Antibody mutants against a flavodoxin from Eubacteriales

An arginine on a helix near the C terminus marked this site on flavodoxin, a small electron carrier. All structures and binding outcomes here were computed, with no experimental measurement behind them.

Target sequence: MSKTILVLTGSPRQGGNSDLMAEAFIQGAQSQGHRILRFDAGRKKVTGCVACKTCFSTGHPCSYQDDFEEFASCLRQADTLAIFTPLYWFSFPAQVKAAIDRMYSFFCSGTKLPVKESFMVICCELPDPSACDGAVTTYHKIADIMKWEDRGHIVVPGVGEPGDVLRTPAVDGMRRIGEAI

Starting antibody Fv: VH: DVQLQESGPSLVKPSQTLSLTCSVTGDSIDRTYWSWIRKFPGNRLEYMGYVISDGYTYYNPSLKSRISITRDTSKNQYYLDLNSVTTEDTATYYCANANLEYWGQGTLVTVSA VL: DIVLTQSPATLSVTPGNSVSLSCRASQSVQVILHWYQQKSHESPRLLIKYASELESGIPSRFRGRGRGTRFRLSINSVETEDFGMYFCQQESSMPYTFGGGTKLEIK

The two are predicted to dock like this:
Amino acid sequence: MSKTILVLTGSPRQGGNSDLMAEAFIQGAQSQGHRILRFDAGRKKVTGCVACKTCFSTGHPCSYQDDFEEFASCLRQADTLAIFTPLYWFSFPAQVKAAIDRMYSFFCSGTKLPVKESFMVICCELPDPSACDGAVTTYHKIADIMKWEDRGHIVVPGVGEPGDVLRTPAVDGMRRIGEAI
Amino acid sequence: DVQLQESGPSLVKPSQTLSLTCSVTGDSIDRTYWSWIRKFPGNRLEYMGYVISDGYTYYNPSLKSRISITRDTSKNQYYLDLNSVTTEDTATYYCANANLEYWGQGTLVTVSA
Amino acid sequence: DIVLTQSPATLSVTPGNSVSLSCRASQSVQVILHWYQQKSHESPRLLIKYASELESGIPSRFRGRGRGTRFRLSINSVETEDFGMYFCQQESSMPYTFGGGTKLEIK
Repeated sequence: MSKTILVLTGSPRQGGNSDLMAEAFIQGAQSQGHRILRFDAGRKKVTGCVACKTCFSTGHPCSYQDDFEEFASCLRQADTLAIFTPLYWFSFPAQVKAAIDRMYSFFCSGTKLPVKESFMVICCELPDPSACDGAVTTYHKIADIMKWEDRGHIVVPGVGEPGDVLRTPAVDGMRRIGEAI
Repeated sequence: DVQLQESGPSLVKPSQTLSLTCSVTGDSIDRTYWSWIRKFPGNRLEYMGYVISDGYTYYNPSLKSRISITRDTSKNQYYLDLNSVTTEDTATYYCANANLEYWGQGTLVTVSA
Repeated sequence: DIVLTQSPATLSVTPGNSVSLSCRASQSVQVILHWYQQKSHESPRLLIKYASELESGIPSRFRGRGRGTRFRLSINSVETEDFGMYFCQQESSMPYTFGGGTKLEIK
């Protein structure tokens, strides 16, 4: 059955390790006829939520208009949220976290998102995968409170330079996950 | 094709350090990561850890205070040191590449008084 | 740690018959699950990667399927060379872990 999959990426640059993994996943998913929506948060202008509680007061998901409008539009169409991000300072890059924070607008408005399931892939320069524990815990708590079916997470450690992930099995794994989604 | 070969002593006394070498041909160990795995009597496999291209390591928490994995890129070799061994460390030790597609032949190390 | 439970522990089969081996993960590993064969005095040999991708050089009588927490390895028309140990292994989360194995033996 065809799904609409929103791919949220956190890399600030095209061709980074998490971006390469996302591209492989997308190729796998598209080979099975799934529709892909993509939001590259690391290359967008999304500010953090300021808790003003004026969501939808202007007819838009947030009264503060920036690239979150695009992300909100994608979220309202998606069956699956797939997060592909590097680790920055033991957590998500700021722009990924800002986009996620702004989803509060849907709670405030009572708008129900069609997203039914999620997973996260995160990569880091450090060799110890426990470096990602904070981001991983945060992701799982988000999926739990949102009542998404949590398809799990994958940590790809030891990849510091753009393209390092190509020397690991992770890219093939992402393509196969896409084919199986 | 990548080939890996373990070498080292087959008998180690309790409380000593088990030291093994993996010699790699057909690929450079200064790329990606390189693993050690062991198989106990009774067919239980345990992933021990790896060393990555810049010399940093990951160790299975079950071994954390006793294990050291190092490398010598000029010899295209990497090494396992397991300190303070007991008879429970008797196993066949394997080296393997990052995706565990290529394994060495394995070397049985017996820990016995 | 992710626990992989293989069943049965031992499977006796007459050559020519087909078998199916089970691997269950304690949490989702998506499709990042691999199958190895190990015969006596040999290193593990990769058979199936990513749950279902047949490794180059492996006979087509081997077939893998599954995702998430439940996986199976099937062997159509078992040949005498197929007897030995079979392990599943997850590469989704460190530490990587292996199942306890299934011994495939002649009936």

Numbering runs sequentially along each chain. Antibody residues carry VH or VL, and all others belong to the target.

The arginine, Arg176, formed a salt bridge with VL Glu53 and lay against VL Tyr50. VL CDR-L1 covered Gly173, Ile177 and Ala180 nearby, while VH Tyr58 rested on Pro129. This design served as the first lead.

Mutant 1. VH p.Asp54Arg replaced a CDR-H2 residue with no lasting contact, while VH p.Thr57Ala and VL p.Glu91Asn changed residues that grazed Pro127 and Pro169, respectively. The predicted effect was negative. VH Arg54 only brushed Glu161 and Asp164, the other two stayed marginal, and VL Ile32 left Gly173. The added positive charge apparently found no firm partner.

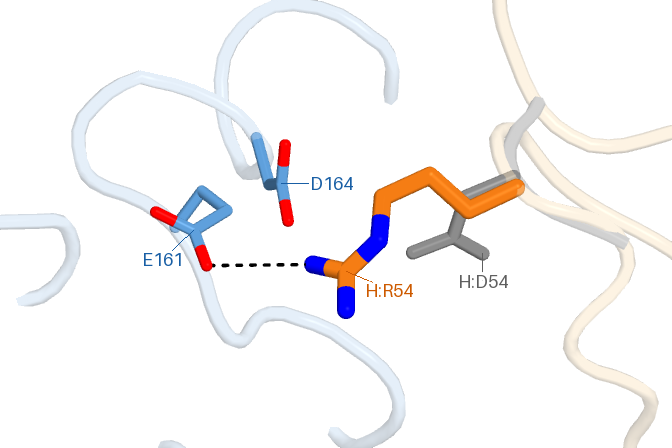
VH p.Asp54Arg near Glu161 and Asp164, with the old side chain gray, the new one orange and target residues blue. Dashes in these pictures mark polar contacts in a single prediction; some don't hold up in repeat predictions, and the text doesn't count them.

Mutant 2. VH p.Tyr58Phe removed the hydroxyl from the ring on Pro129, and VL p.Ser52Thr enlarged a CDR-L2 residue at the fringe of Arg176. This was a far poorer predicted binder. It could not be placed reliably on the target, leaving no contacts to explain the cost of such conservative changes.

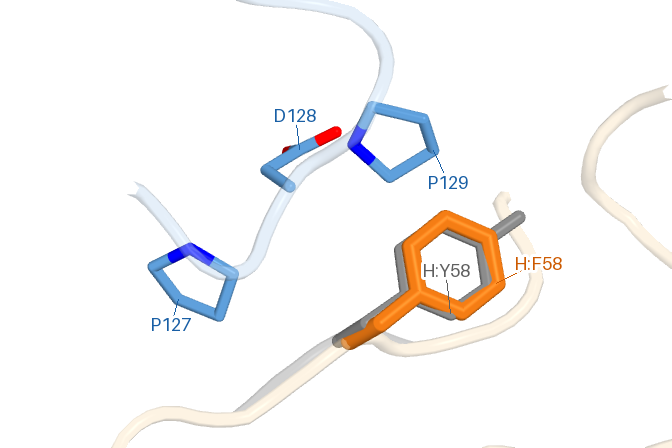
VH p.Tyr58Phe overlaid on the earlier pose, beside Pro127, Asp128 and Pro129.

Mutant 3. VH p.Arg31Ser removed a CDR-H1 positive charge near Arg167, VH p.Ser53Asn changed a residue skimming that arginine, and VL p.Ser93Asn altered a CDR-L3 residue just reaching His153. The modelled interaction got stronger, and all three entered the current lead. VL Asn93 hydrogen-bonded to the backbone of His153 and Val155, while both VH residues touched Arg167 lightly. An amide suits exposed strand backbone, though relief of charge repulsion may also have helped.

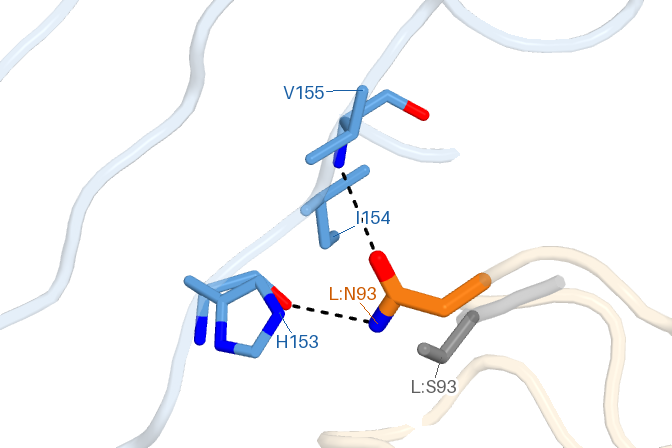
VL p.Ser93Asn beside His153, Ile154 and Val155.

Mutant 4. VL p.Tyr50Asp replaced the CDR-L2 ring lying across Asp172, Gly173 and Arg176, and VL p.Glu91Asp shortened a residue grazing Pro169. The predicted effect was strongly negative. VL Asp50 made a salt bridge with Arg176 but lost the rest of that surface, and VL Asp91 only brushed Arg176. Charge pairing seemed a poor substitute for broad coverage of the helix.

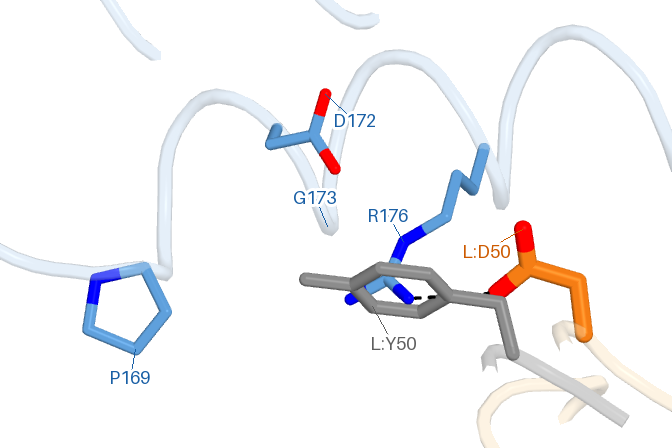
VL p.Tyr50Asp with Pro169, Asp172, Gly173 and Arg176.

Mutant 5. VH p.Ser31Tyr put a ring at the edge of Arg167, and VL p.Ile32Phe put another where isoleucine met Gly173 and Ile177. The modelled interaction got much weaker, and no dependable pose emerged. Phenylalanine may have been too bulky against the helix, although the tyrosine could equally have been responsible.

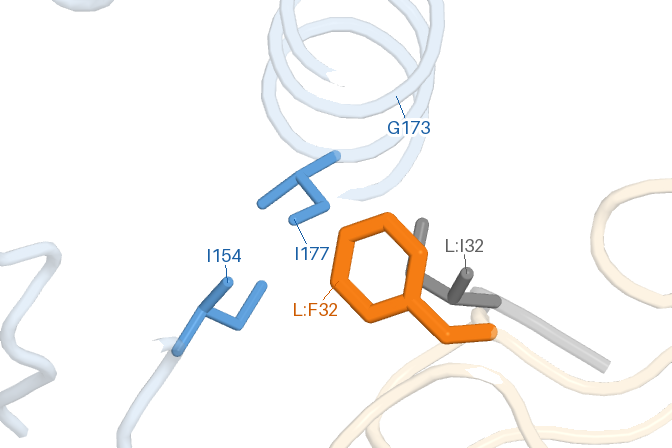
VL p.Ile32Phe overlaid on the earlier pose, with Ile154, Gly173 and Ile177.

Mutant 6. VH p.Thr57Ala trimmed the slight contact with Pro127, and VL p.Asn93Thr replaced the amide bonded to His153 and Val155. The pair made a much poorer predicted binder. VH Ala57 had no persistent contact, and VL Thr93 merely skimmed the strand. Losing the backbone hydrogen bonds probably outweighed a new contact between VL Glu91 and Pro169.

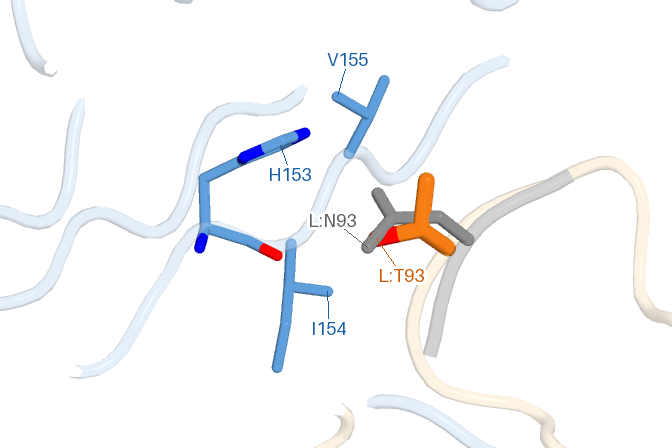
VL p.Asn93Thr next to His153, Ile154 and Val155.

Mutant 7. VH p.Asp30Phe changed a residue with a backbone hydrogen bond to Arg167, while VL p.Asn93Ile made the partner of His153 and Val155 hydrophobic. The predicted effect was sharply negative, with the pose left uncertain. An isoleucine side chain cannot hydrogen-bond to the strand, which plausibly contributed.

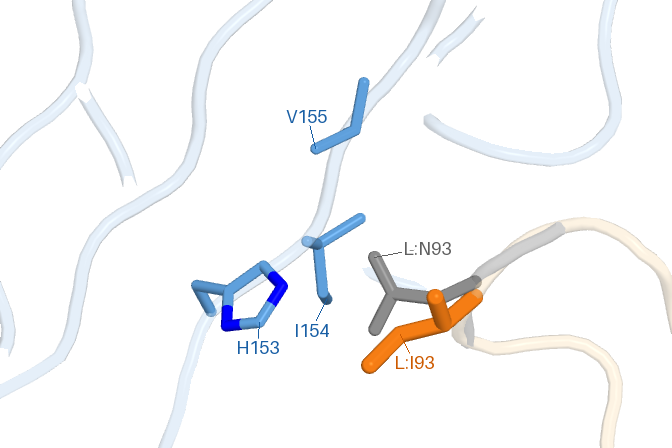
VL p.Asn93Ile with His153, Ile154 and Val155.

Mutant 8. VH p.Ile52Thr and VH p.Tyr56Glu changed CDR-H2 residues resting on Gly158 and Pro127, respectively, and VL p.Ile32Val shortened the side chain on Gly173 and Ile177. The predicted effect was roughly neutral, so the current lead stayed. VH Thr52 lost contact, VH Glu56 only grazed Pro127, and VL Val32 kept just Ile177. The lost packing seemed dispensable.

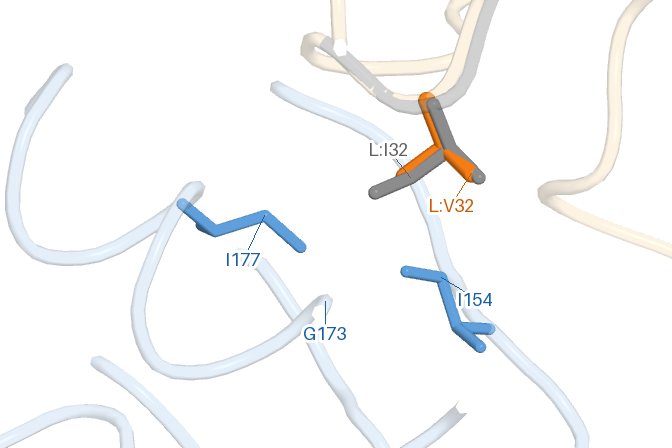
VL p.Ile32Val facing Ile154, Gly173 and Ile177.

Mutant 9. VH p.Ser31Thr added a methyl group near Arg167, and VL p.Asn93Tyr exchanged the amide bonded to His153 and Val155 for a ring. The modelled interaction became far weaker, with no trustworthy placement. Tyrosine probably could not reproduce the compact bonding geometry of asparagine, though it was not tested alone.

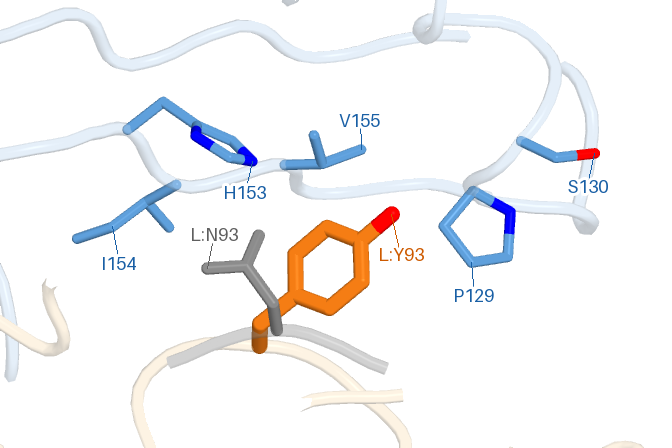
VL p.Asn93Tyr among Pro129, Ser130, His153, Ile154 and Val155.

Mutant 10. VL p.Tyr50Gln took the ring off Asp172, Gly173 and Arg176, and VL p.Asn93Gln lengthened the amide at His153 and Val155. A much poorer predicted binder resulted, and its pose was unresolved. Either the missing flat surface or an amide reaching too far could have accounted for this.

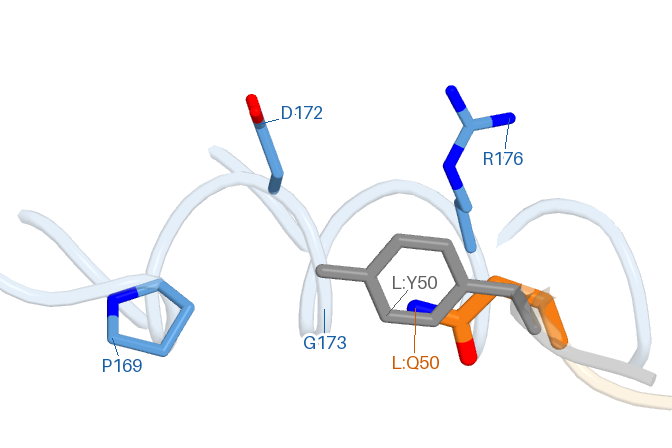
VL p.Tyr50Gln near Pro169, Asp172, Gly173 and Arg176.

Mutant 11. VH p.Asp30Asn neutralized the residue with a backbone bond to Arg167, and VL p.Tyr50Arg replaced the ring over Asp172, Gly173 and Arg176. The predicted effect was heavily negative. VH Asn30 lost its contact, and VL Arg50 lay against Arg176 alone, bringing two positive charges together. Repulsion likely compounded the reduced coverage.

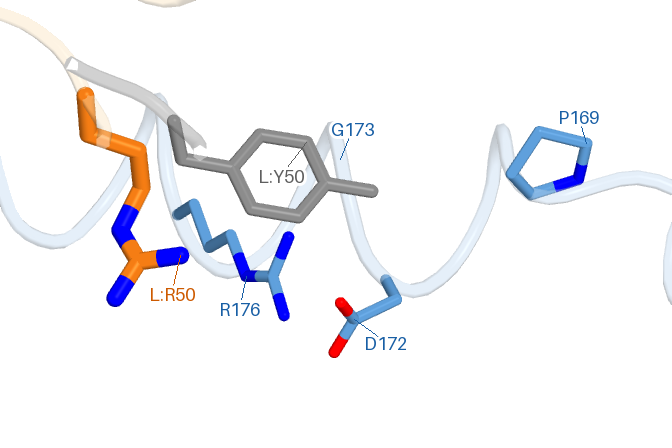
VL p.Tyr50Arg beside Pro169, Asp172, Gly173 and Arg176.

Mutant 12. VH p.Ile52Asn made the residue on Gly158 polar, and VL p.Ile32Leu moved the branch point of the side chain on Gly173 and Ile177. This was a better predicted binder and became the current lead. VH Asn52 hydrogen-bonded to the Gly158 backbone, while VL Leu32 kept its helix contacts and reached Ile154. VH Tyr33 also gained Thr168, and VL Glu91 settled against Pro169, although VH Asp54 neared the similarly charged Asp164. The new bond and the fuller hydrophobic fit may both have helped.

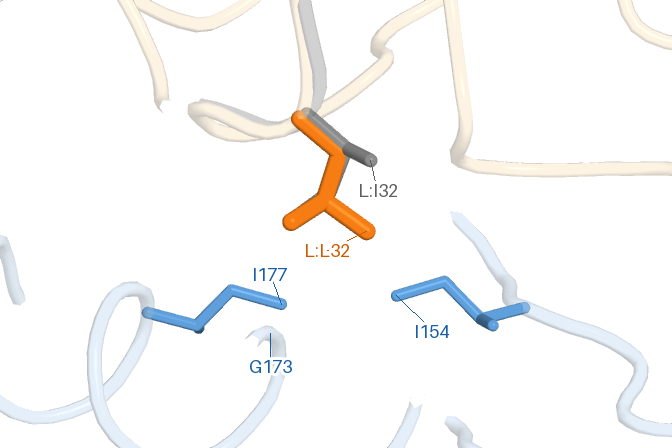
VL p.Ile32Leu with Ile154, Gly173 and Ile177.

Mutant 13. VH p.Tyr33Lys removed a ring from Thr168 and Pro169, and VH p.Tyr58Leu removed one from Pro127 and Pro129. The modelled interaction was about unchanged, and neither was kept. VH Lys33 lay along Arg167 and Thr168, and VH Leu58 met Pro157. A new salt bridge from VH Lys64 to Asp128 may have helped offset the contacts that VH Thr32 and VH Asn53 lost with Arg167.

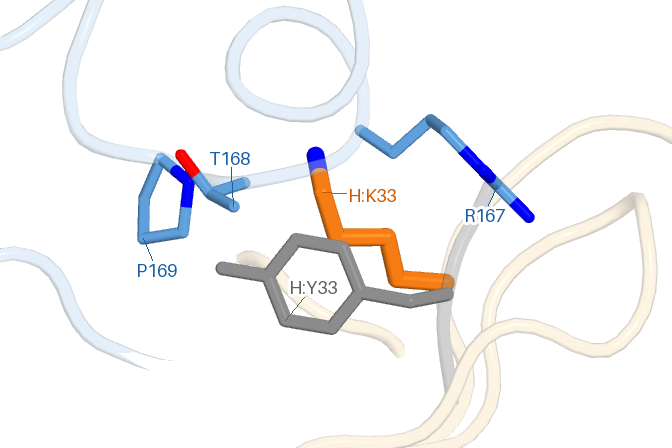
VH p.Tyr33Lys by Arg167, Thr168 and Pro169, with the old binder overlaid on the new pose.

Mutant 14. VH p.Asn53Lys changed a residue now resting against Arg167, and VH p.Tyr58Asn replaced the ring on Pro127 and Pro129. The result was a comparable predicted binder, leaving the current lead in place. VH Lys53 held no contact and VH Asn58 only brushed Pro157, but VH Asp54 met Arg167 and VH Lys64 again paired with Asp128. This side of the interface appeared able to trade contacts.

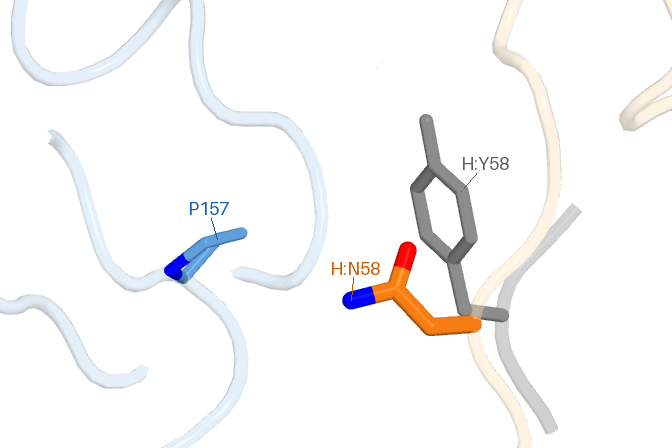
VH p.Tyr58Asn near Pro157, with the old binder overlaid on the new pose.

Mutant 15. VH p.Thr57Gln lengthened a residue grazing Pro127, VL p.Leu32Phe enlarged the one against Ile154, Gly173 and Ile177, and VL p.Asn93Asp charged the partner of His153 and Val155. The modelled interaction weakened greatly, and no credible pose was found. Aspartate cannot donate the hydrogen bonds that an amide can, and phenylalanine may again have crowded the helix.

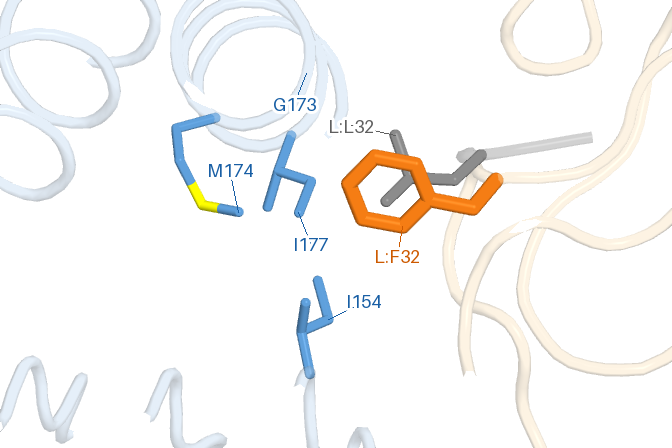
VL p.Leu32Phe with Ile154, Gly173, Met174 and Ile177.

Mutant 16. VH p.Tyr56Arg replaced a ring that no longer held a contact, and VH p.Asn99Ser shortened a CDR-H3 residue on Pro169. The predicted effect was positive, and both were kept. VH Arg56 lay against Glu125, forming a salt bridge and a hydrogen bond to its backbone. VH Ser99 stayed on Pro169, joined by VH Ala98, while VL Gln30 lost its bond to Arg151. Reaching the acidic loop was the likeliest benefit, though the serine may have contributed.

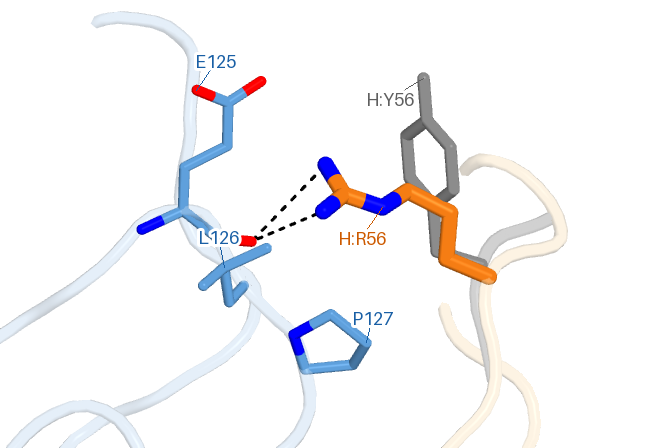
VH p.Tyr56Arg beside Glu125, Leu126 and Pro127.

Mutant 16 was the best design overall and a far better predicted binder than the start, with a confidently modelled interface. It combined the mutations of mutants 3, 12 and 16.

Final sequence: VH: DVQLQESGPSLVKPSQTLSLTCSVTGDSIDSTYWSWIRKFPGNRLEYMGYVNNDGRTYYNPSLKSRISITRDTSKNQYYLDLNSVTTEDTATYYCANASLEYWGQGTLVTVSA VL: DIVLTQSPATLSVTPGNSVSLSCRASQSVQVLLHWYQQKSHESPRLLIKYASELESGIPSRFRGRGRGTRFRLSINSVETEDFGMYFCQQESNMPYTFGGGTKLEIK

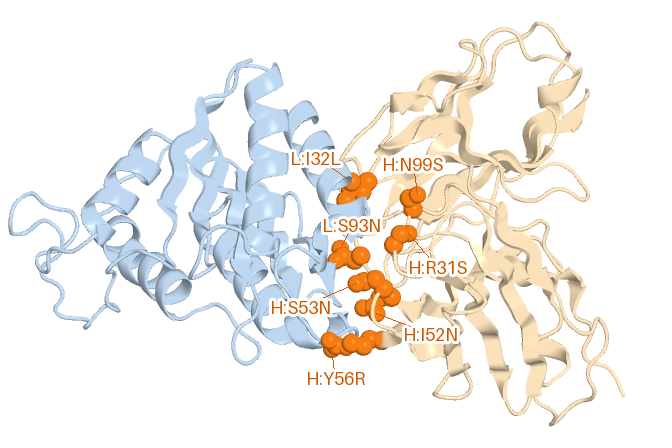
The whole final complex, with the target pale blue, the binder pale orange and side chains that differ from the start as orange spheres.

Since mutations always came in groups, each preference for this target remained an inference. The predictions favored tyrosine at VL 50 across Asp172, Gly173 and Arg176, with VL Glu53 supplying the salt bridge. They favored an aliphatic residue at VL 32, ideally leucine, against Ile154 and Ile177, and asparagine at VL 93 for the backbone of His153 and Val155. On VH, they favored asparagine at 52 for the Gly158 backbone, arginine at 56 for Glu125, and small residues at 31 and 99, beside Arg167 and Pro169. VH 33, 53 and 58 tolerated some substitutions. The changes to avoid were those that accompanied large predicted losses, chiefly giving up VL Tyr50, replacing VL Asn93 even with a close relative, and putting phenylalanine at VL 32.